Side-chain changes in an antibody Fv modelled against MazF

The target was the transcriptional modulator of MazE/toxin, MazF, from the Patescibacteria group.

Target sequence: MFYKIILIDFAFAESNNSKLRPALTLTKPSKQFGDLIVAAITSNILRKPQPGDVRIEKDDQDFVKTGLKTSSIIRLNKLVTIHVSRVKNELGVLPQKYHMNIHKGIKAVLSLS

Starting Fv, numbered sequentially along each chain: VH: EVQLEQSGAELMKPGASVKISCKATGYSITSGRIEWIKQRPGHSLEWIGEILPLLGRTYYNEKVKGKVTFTADASSNTAYMQLSSLTSEDSAVYYCARRLLGMSYWGQGTTLTVSS VL: DIELTQSPATLSVTPGDSVSLSCRASQSVYEELHWYQQKSHESPRLLIKYADELESGIPSRFSGSGSGTDFTLSINSVETEDFGVYFCQQSSSYPLTFGGGTKLDIK

In silico complex, binder last:
Amino acid sequence: MFYKIILIDFAFAESNNSKLRPALTLTKPSKQFGDLIVAAITSNILRKPQPGDVRIEKDDQDFVKTGLKTSSIIRLNKLVTIHVSRVKNELGVLPQKYHMNIHKGIKAVLSLS
Amino acid sequence: EVQLEQSGAELMKPGASVKISCKATGYSITSGRIEWIKQRPGHSLEWIGEILPLLGRTYYNEKVKGKVTFTADASSNTAYMQLSSLTSEDSAVYYCARRLLGMSYWGQGTTLTVSS
Amino acid sequence: DIELTQSPATLSVTPGDSVSLSCRASQSVYEELHWYQQKSHESPRLLIKYADELESGIPSRFSGSGSGTDFTLSINSVETEDFGVYFCQQSSSYPLTFGGGTKLDIK
């Protein structure tokens, strides 16, 4: 599993077009084309819960490893394929305690057993 | 072309401090991390820590807590490592390396010799 | 801290031989295992990232495999410029750690 928290040059619909956005990597860049799949991350923790939301808490002991400023939600129903050239920085990593939640959330969103 | 150029060799006395520079060319130092690595003669590579210049965030190996300080200056595109209270155990080659999904670019190394 | 154990410590071969170098992690590092070559008086050079991704500019005779705790660097038909020391390094958990190295010597 390849779970990095990155800044990308990509607009997830309704986002501002002049700012870098945080995302979670779900794959390595492909060797042939340099594409990777990422999930959007939002700091809007008051949004209505959606299937595949994984919440990251600021008060978690390992939160500093993420490079995020505040509690955030990984949106596993908001996936996009980007070229690796869109990765403008690497903020941190997803703490291992959340890895199973990601796995389960991907299964639920994609209707896998 | 991405390059990291480190400052030259240093001969220092115990108790002194030294500041090693790592100047980036070919990219903005605010893109990715700068990792700092120590290699003593006859020893393997030892990770000292890193700085994420975009956020000014540092992470230090516990083994060097209080010994080392990282800084970065975006206007000069240069990262710095300061070592304080030098001892003979600090004699080593020090590398900086850029990490963005991989440590693809390394400086040439800076040799530090601490002797009385 | 995640300990990386490399074996063998030294490997003596003749150019043209194929070799495999081992790196074992004390706990799972998933695919976050990277390989470097260091020649005498030079800085390390990234060969393989994320277990099996060949770095741009590295000859195709180098390859990596493994996941979790057991990783292998393979060199198919060793050339004279391949002699030096090879290190593995993990980025799964802080602190980042390196293996002790494997020295590849000419026989």

All structures and binding effects described here were predicted by computation, and none was measured.

In round 1, heavy S104G + light Y30R was predicted to be advantageous and became the working design. Light Y30 in CDR-L1 had hydrogen-bonded to and packed against target Q96, whereas R30 found no lasting partner. Heavy position 104 in CDR-H3 made no stable contact with either side chain. Elsewhere, heavy L100 gained packing on target K88 and heavy R99 no longer lay near the like-charged target K4, although some packing on target N89 and L91 was lost. Reduced repulsion may have helped, but neither change could be credited alone.

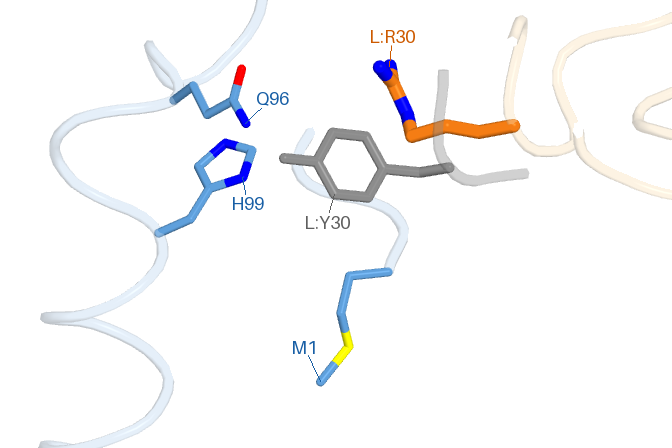
Light Y30R with target M1, Q96 and H99, showing the old side chain in gray, the new one in orange and target residues in blue. The close-ups each come from a single predicted structure, whose polar contacts are dashed; a bond that most other predictions lack is treated as absent in the text.

Round 2 introduced heavy R57L, which was predicted to be damaging. The CDR-H2 arginine had donated a hydrogen bond to the backbone of target V64. Leucine has no side-chain donor and made no persistent contact, suggesting that this bond mattered.

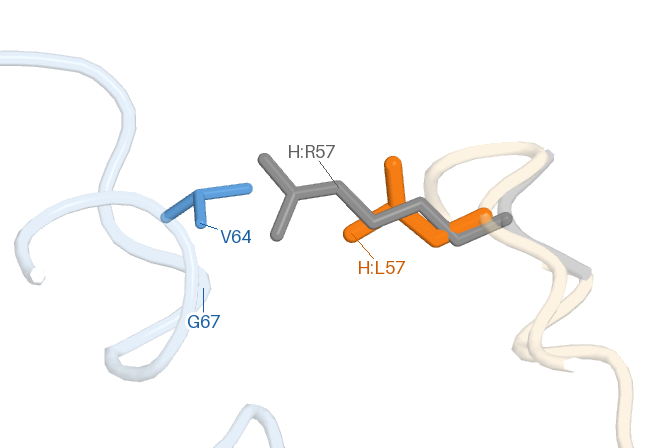
Heavy R57L with target V64 and G67.

Heavy R57K, in round 3, was predicted to be tolerated. Lysine preserved the bond to the target V64 backbone, consistent with a need for a long donor at this position. With no clear gain, the working design kept arginine.

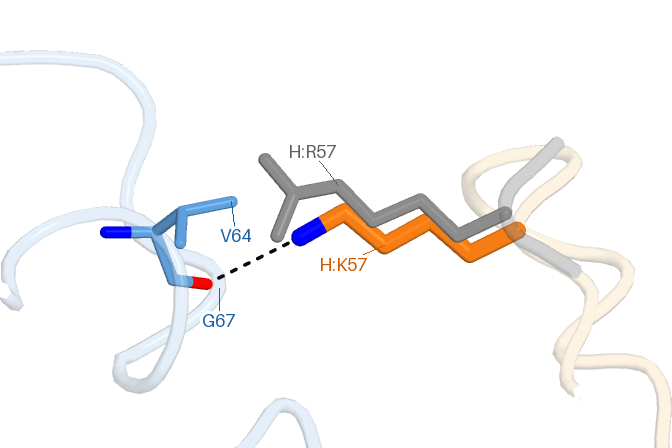
Heavy R57K with target V64 and G67.

The prediction for heavy L52N in round 4 was that it would be damaging. This CDR-H2 leucine had only grazed target N89, E90 and L91, while asparagine hydrogen-bonded to N89. However, heavy R99 again approached target K4, and that repulsion may have offset the new bond. Leucine was retained.

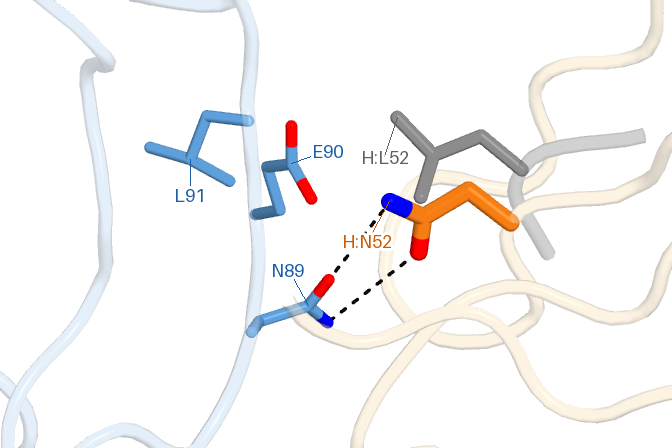
Heavy L52N with target N89, E90 and L91.

Round 5 combined heavy L55P + L101A and was predicted to be severely damaging. Heavy L55 in CDR-H2 had brushed target G67, and heavy L101 in CDR-H3 had packed against target V87. The variant could not be placed reliably on the target. Alanine may have removed needed hydrophobic bulk, or proline may have distorted its loop.

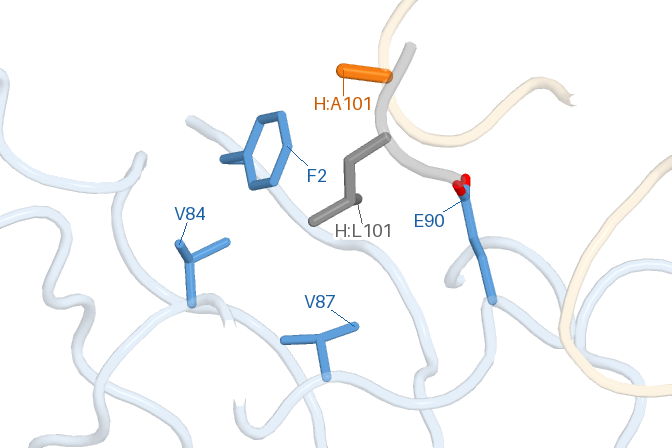
Heavy L101A, laid onto the earlier design's pose, with target F2, V84, V87 and E90.

In round 6, heavy L100F + light Y50R was predicted to be highly damaging. Heavy L100 had rested against target K88 and N89, and light Y50 in CDR-L2 against target F2. No dependable binding mode emerged. Phenylalanine might have crowded its site, while arginine removed an aromatic contact and brought positive charge toward a lysine-rich surface.

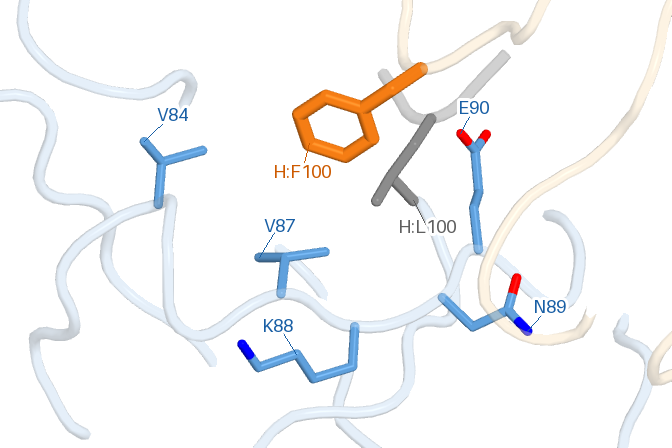
Heavy L100F, laid onto the earlier design's pose, with target V84, V87, K88, N89 and E90.

Light E53K, in round 7, was predicted to be tolerated but offered no gain and was not adopted. The CDR-L2 glutamate had packed against target K28 and formed a salt bridge with it. Lysine packed against target K31 instead, and heavy R99 gained a salt bridge to target E90. The original charge pair therefore appeared dispensable.

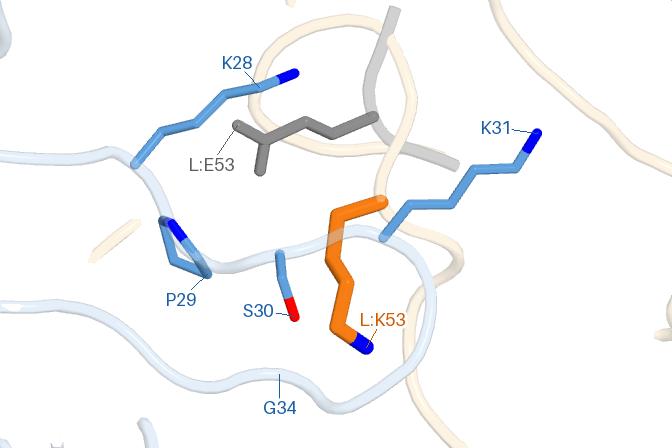
Light E53K with target K28, P29, S30, K31 and G34.

Round 8 paired heavy R33K + L101G, with a strongly damaging predicted effect. Heavy R33 in CDR-H1 had hydrogen-bonded to the backbone of target E90 and L91, and heavy L101 had covered target V87. The modelled complex became uncertain. Lysine offers fewer donors than arginine and glycine offers no side chain for packing, so either change could have been responsible.

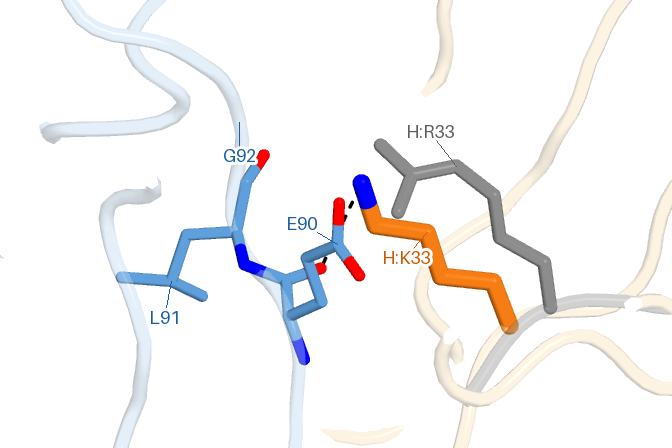
Heavy R33K with target E90, L91 and G92.

For heavy L52D + L101E in round 9, the predicted effect was very damaging. Two carboxylates replaced the leucines that had skirted target N89 to L91 and packed on target V87, and no credible arrangement was found. Both positions lay near target E90, making repulsion plausible, along with the cost of burying charge.

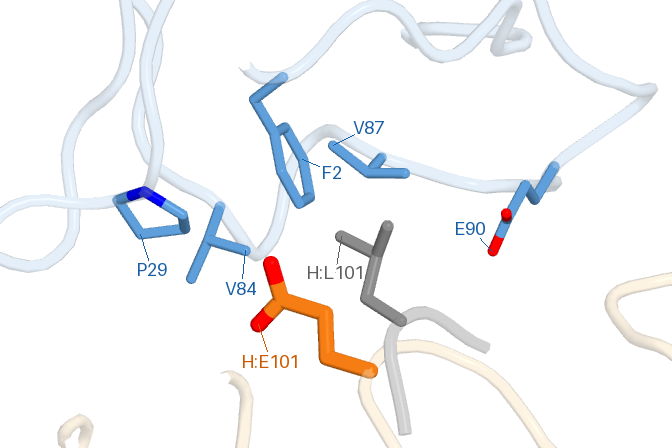
Heavy L101E, laid onto the earlier design's pose, with target F2, P29, V84, V87 and E90.

In round 10, light E53V was predicted to be advantageous and entered the working design. Valine gave up the salt bridge and packing with target K28 and settled against target P29, while heavy R99 paired with target E90. That pairing had also appeared with E53K without net benefit, so the fit of a small nonpolar side chain against the proline ring was the likelier explanation.

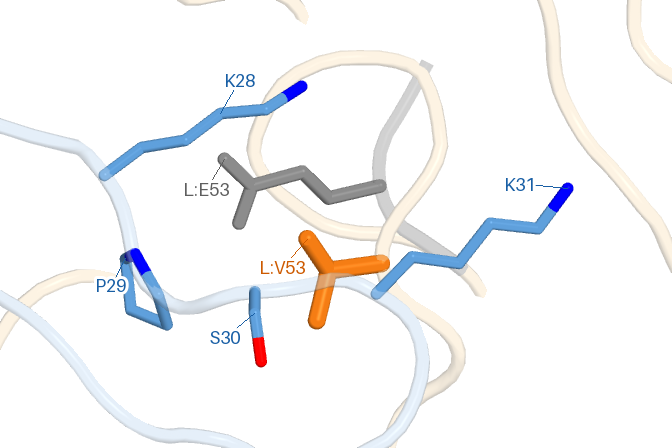
Light E53V with target K28, P29, S30 and K31.

Heavy G32N + L101I, in round 11, was predicted to be severely damaging. Heavy G32 in CDR-H1 had bonded to target N89 through its backbone, whereas asparagine bonded to the target K88 backbone, and heavy T30 and S31 lost their original hydrogen bonds. Isoleucine kept the packing on target V87, extended it to V84 and E90, and made a backbone bond to E90. The rearrangement of CDR-H1 may have outweighed these additions, although neither change was tested alone.

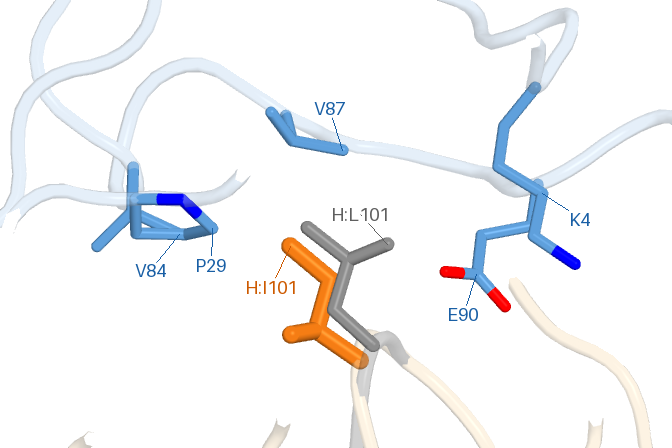
Heavy L101I with target K4, P29, V84, V87 and E90.

Round 12 tested heavy L101I + light D52S, which was predicted to be damaging. Isoleucine again reached target V84 as well as V87. Light D52 in CDR-L2 had formed a salt bridge with target K28, but serine merely grazed target K31, and heavy R99 lost its bridge to target E90. The missing charge pairs could explain the decline, though isoleucine itself may also have fitted less well.

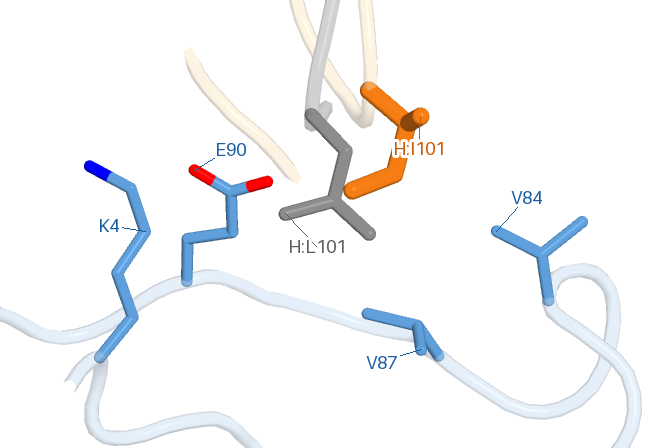
Heavy L101I with target K4, V84, V87 and E90.

Heavy L55R was predicted to be tolerated in round 13. Leucine had packed on target G67, whereas arginine bonded to that residue's backbone and lay against target K69. The hydrogen bond and the neighboring like charge may have cancelled out, and the working design kept leucine.

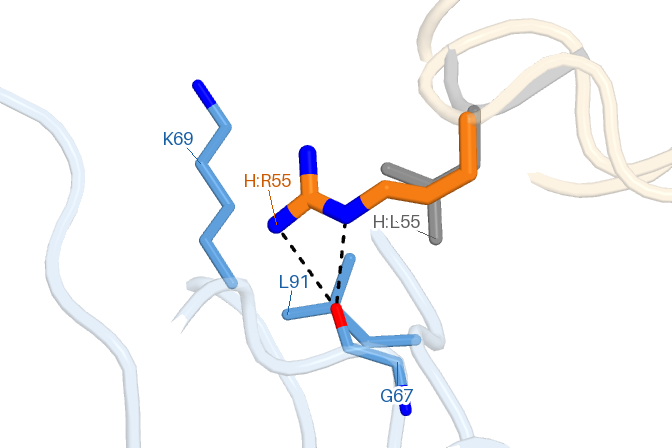
Heavy L55R with target G67, K69 and L91.

In round 14, light Y50N was predicted to be damaging. Asparagine retained the backbone hydrogen bond to target K28 but lost the tyrosine's packing against target F2 and K28. The aromatic surface therefore seemed to contribute, and tyrosine stayed.

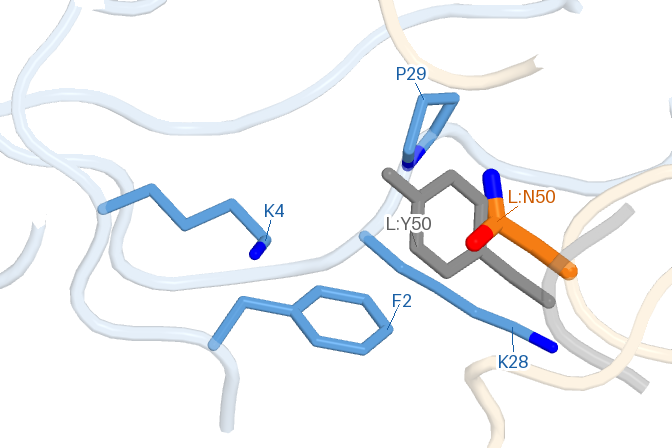
Light Y50N with target F2, K4, K28 and P29.

Round 15 brought heavy L52H + light L54W, a combination predicted to be advantageous and carried forward. Histidine exchanged packing on target L91 for hydrogen bonds to target N89 and the E90 backbone, while heavy L55 shifted from target G67 to L91. In CDR-L2, light L54 had made no sustained contact, but tryptophan packed against target K31 and Q32 and added a bond between its backbone and that of K31. Heavy R33 also replaced heavy R99 as the salt-bridge partner of target E90. Either change could have driven the gain, although L52N had suggested that a bond to N89 was insufficient by itself.

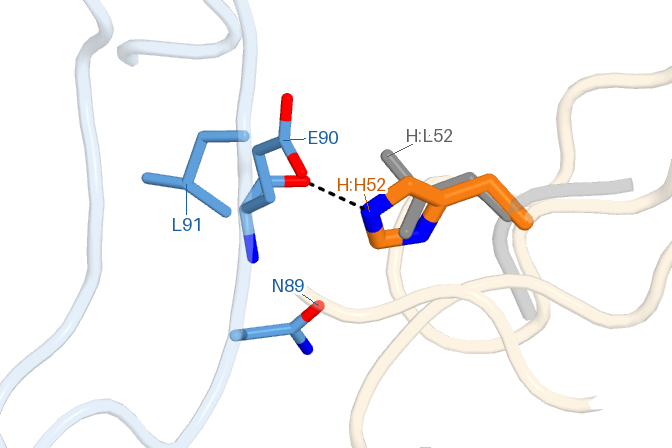
Heavy L52H with target N89, E90 and L91.

The best design thus carried heavy L52H + S104G and light Y30R + E53V + L54W. It had a confidently modelled interface and was predicted to bind far better than the starting Fv.

Final sequence: VH: EVQLEQSGAELMKPGASVKISCKATGYSITSGRIEWIKQRPGHSLEWIGEIHPLLGRTYYNEKVKGKVTFTADASSNTAYMQLSSLTSEDSAVYYCARRLLGMGYWGQGTTLTVSS VL: DIELTQSPATLSVTPGDSVSLSCRASQSVREELHWYQQKSHESPRLLIKYADVWESGIPSRFSGSGSGTDFTLSINSVETEDFGVYFCQQSSSYPLTFGGGTKLDIK

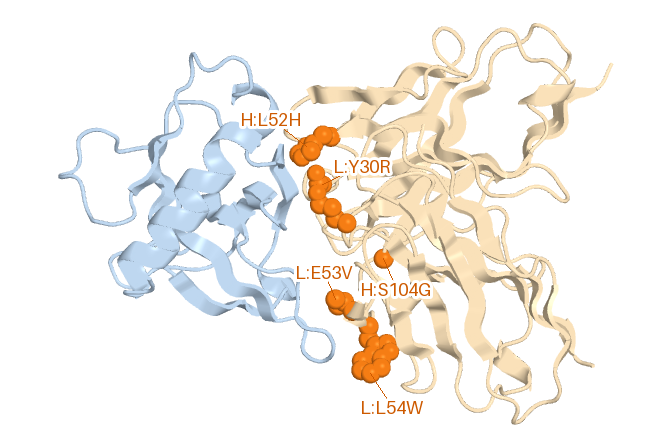
The final complex, with the target in pale blue, the binder in pale orange and side chains differing from the start as orange spheres.

Overall, the predictions favored a heavy chain that gripped target V87 to L91, with heavy T30, S31, G32 and H52 supplying hydrogen bonds, R33 pairing with target E90, and leucines at heavy 55, 100 and 101 providing packing. Heavy 57 suited a long donor for the target V64 backbone. On the light chain, they favored acidic residues at 31, 32 and 52 facing target K4 and K28, an aromatic ring at 50 against target F2, and nonpolar V53 and W54 along target K28 to Q32. They argued against leucine at heavy 57, asparagine at heavy 52 and loss of the ring at light 50. Evidence from paired changes alone also cautioned against replacing heavy G32, R33, L100, L101 or light D52, and against adding negative charge near target E90.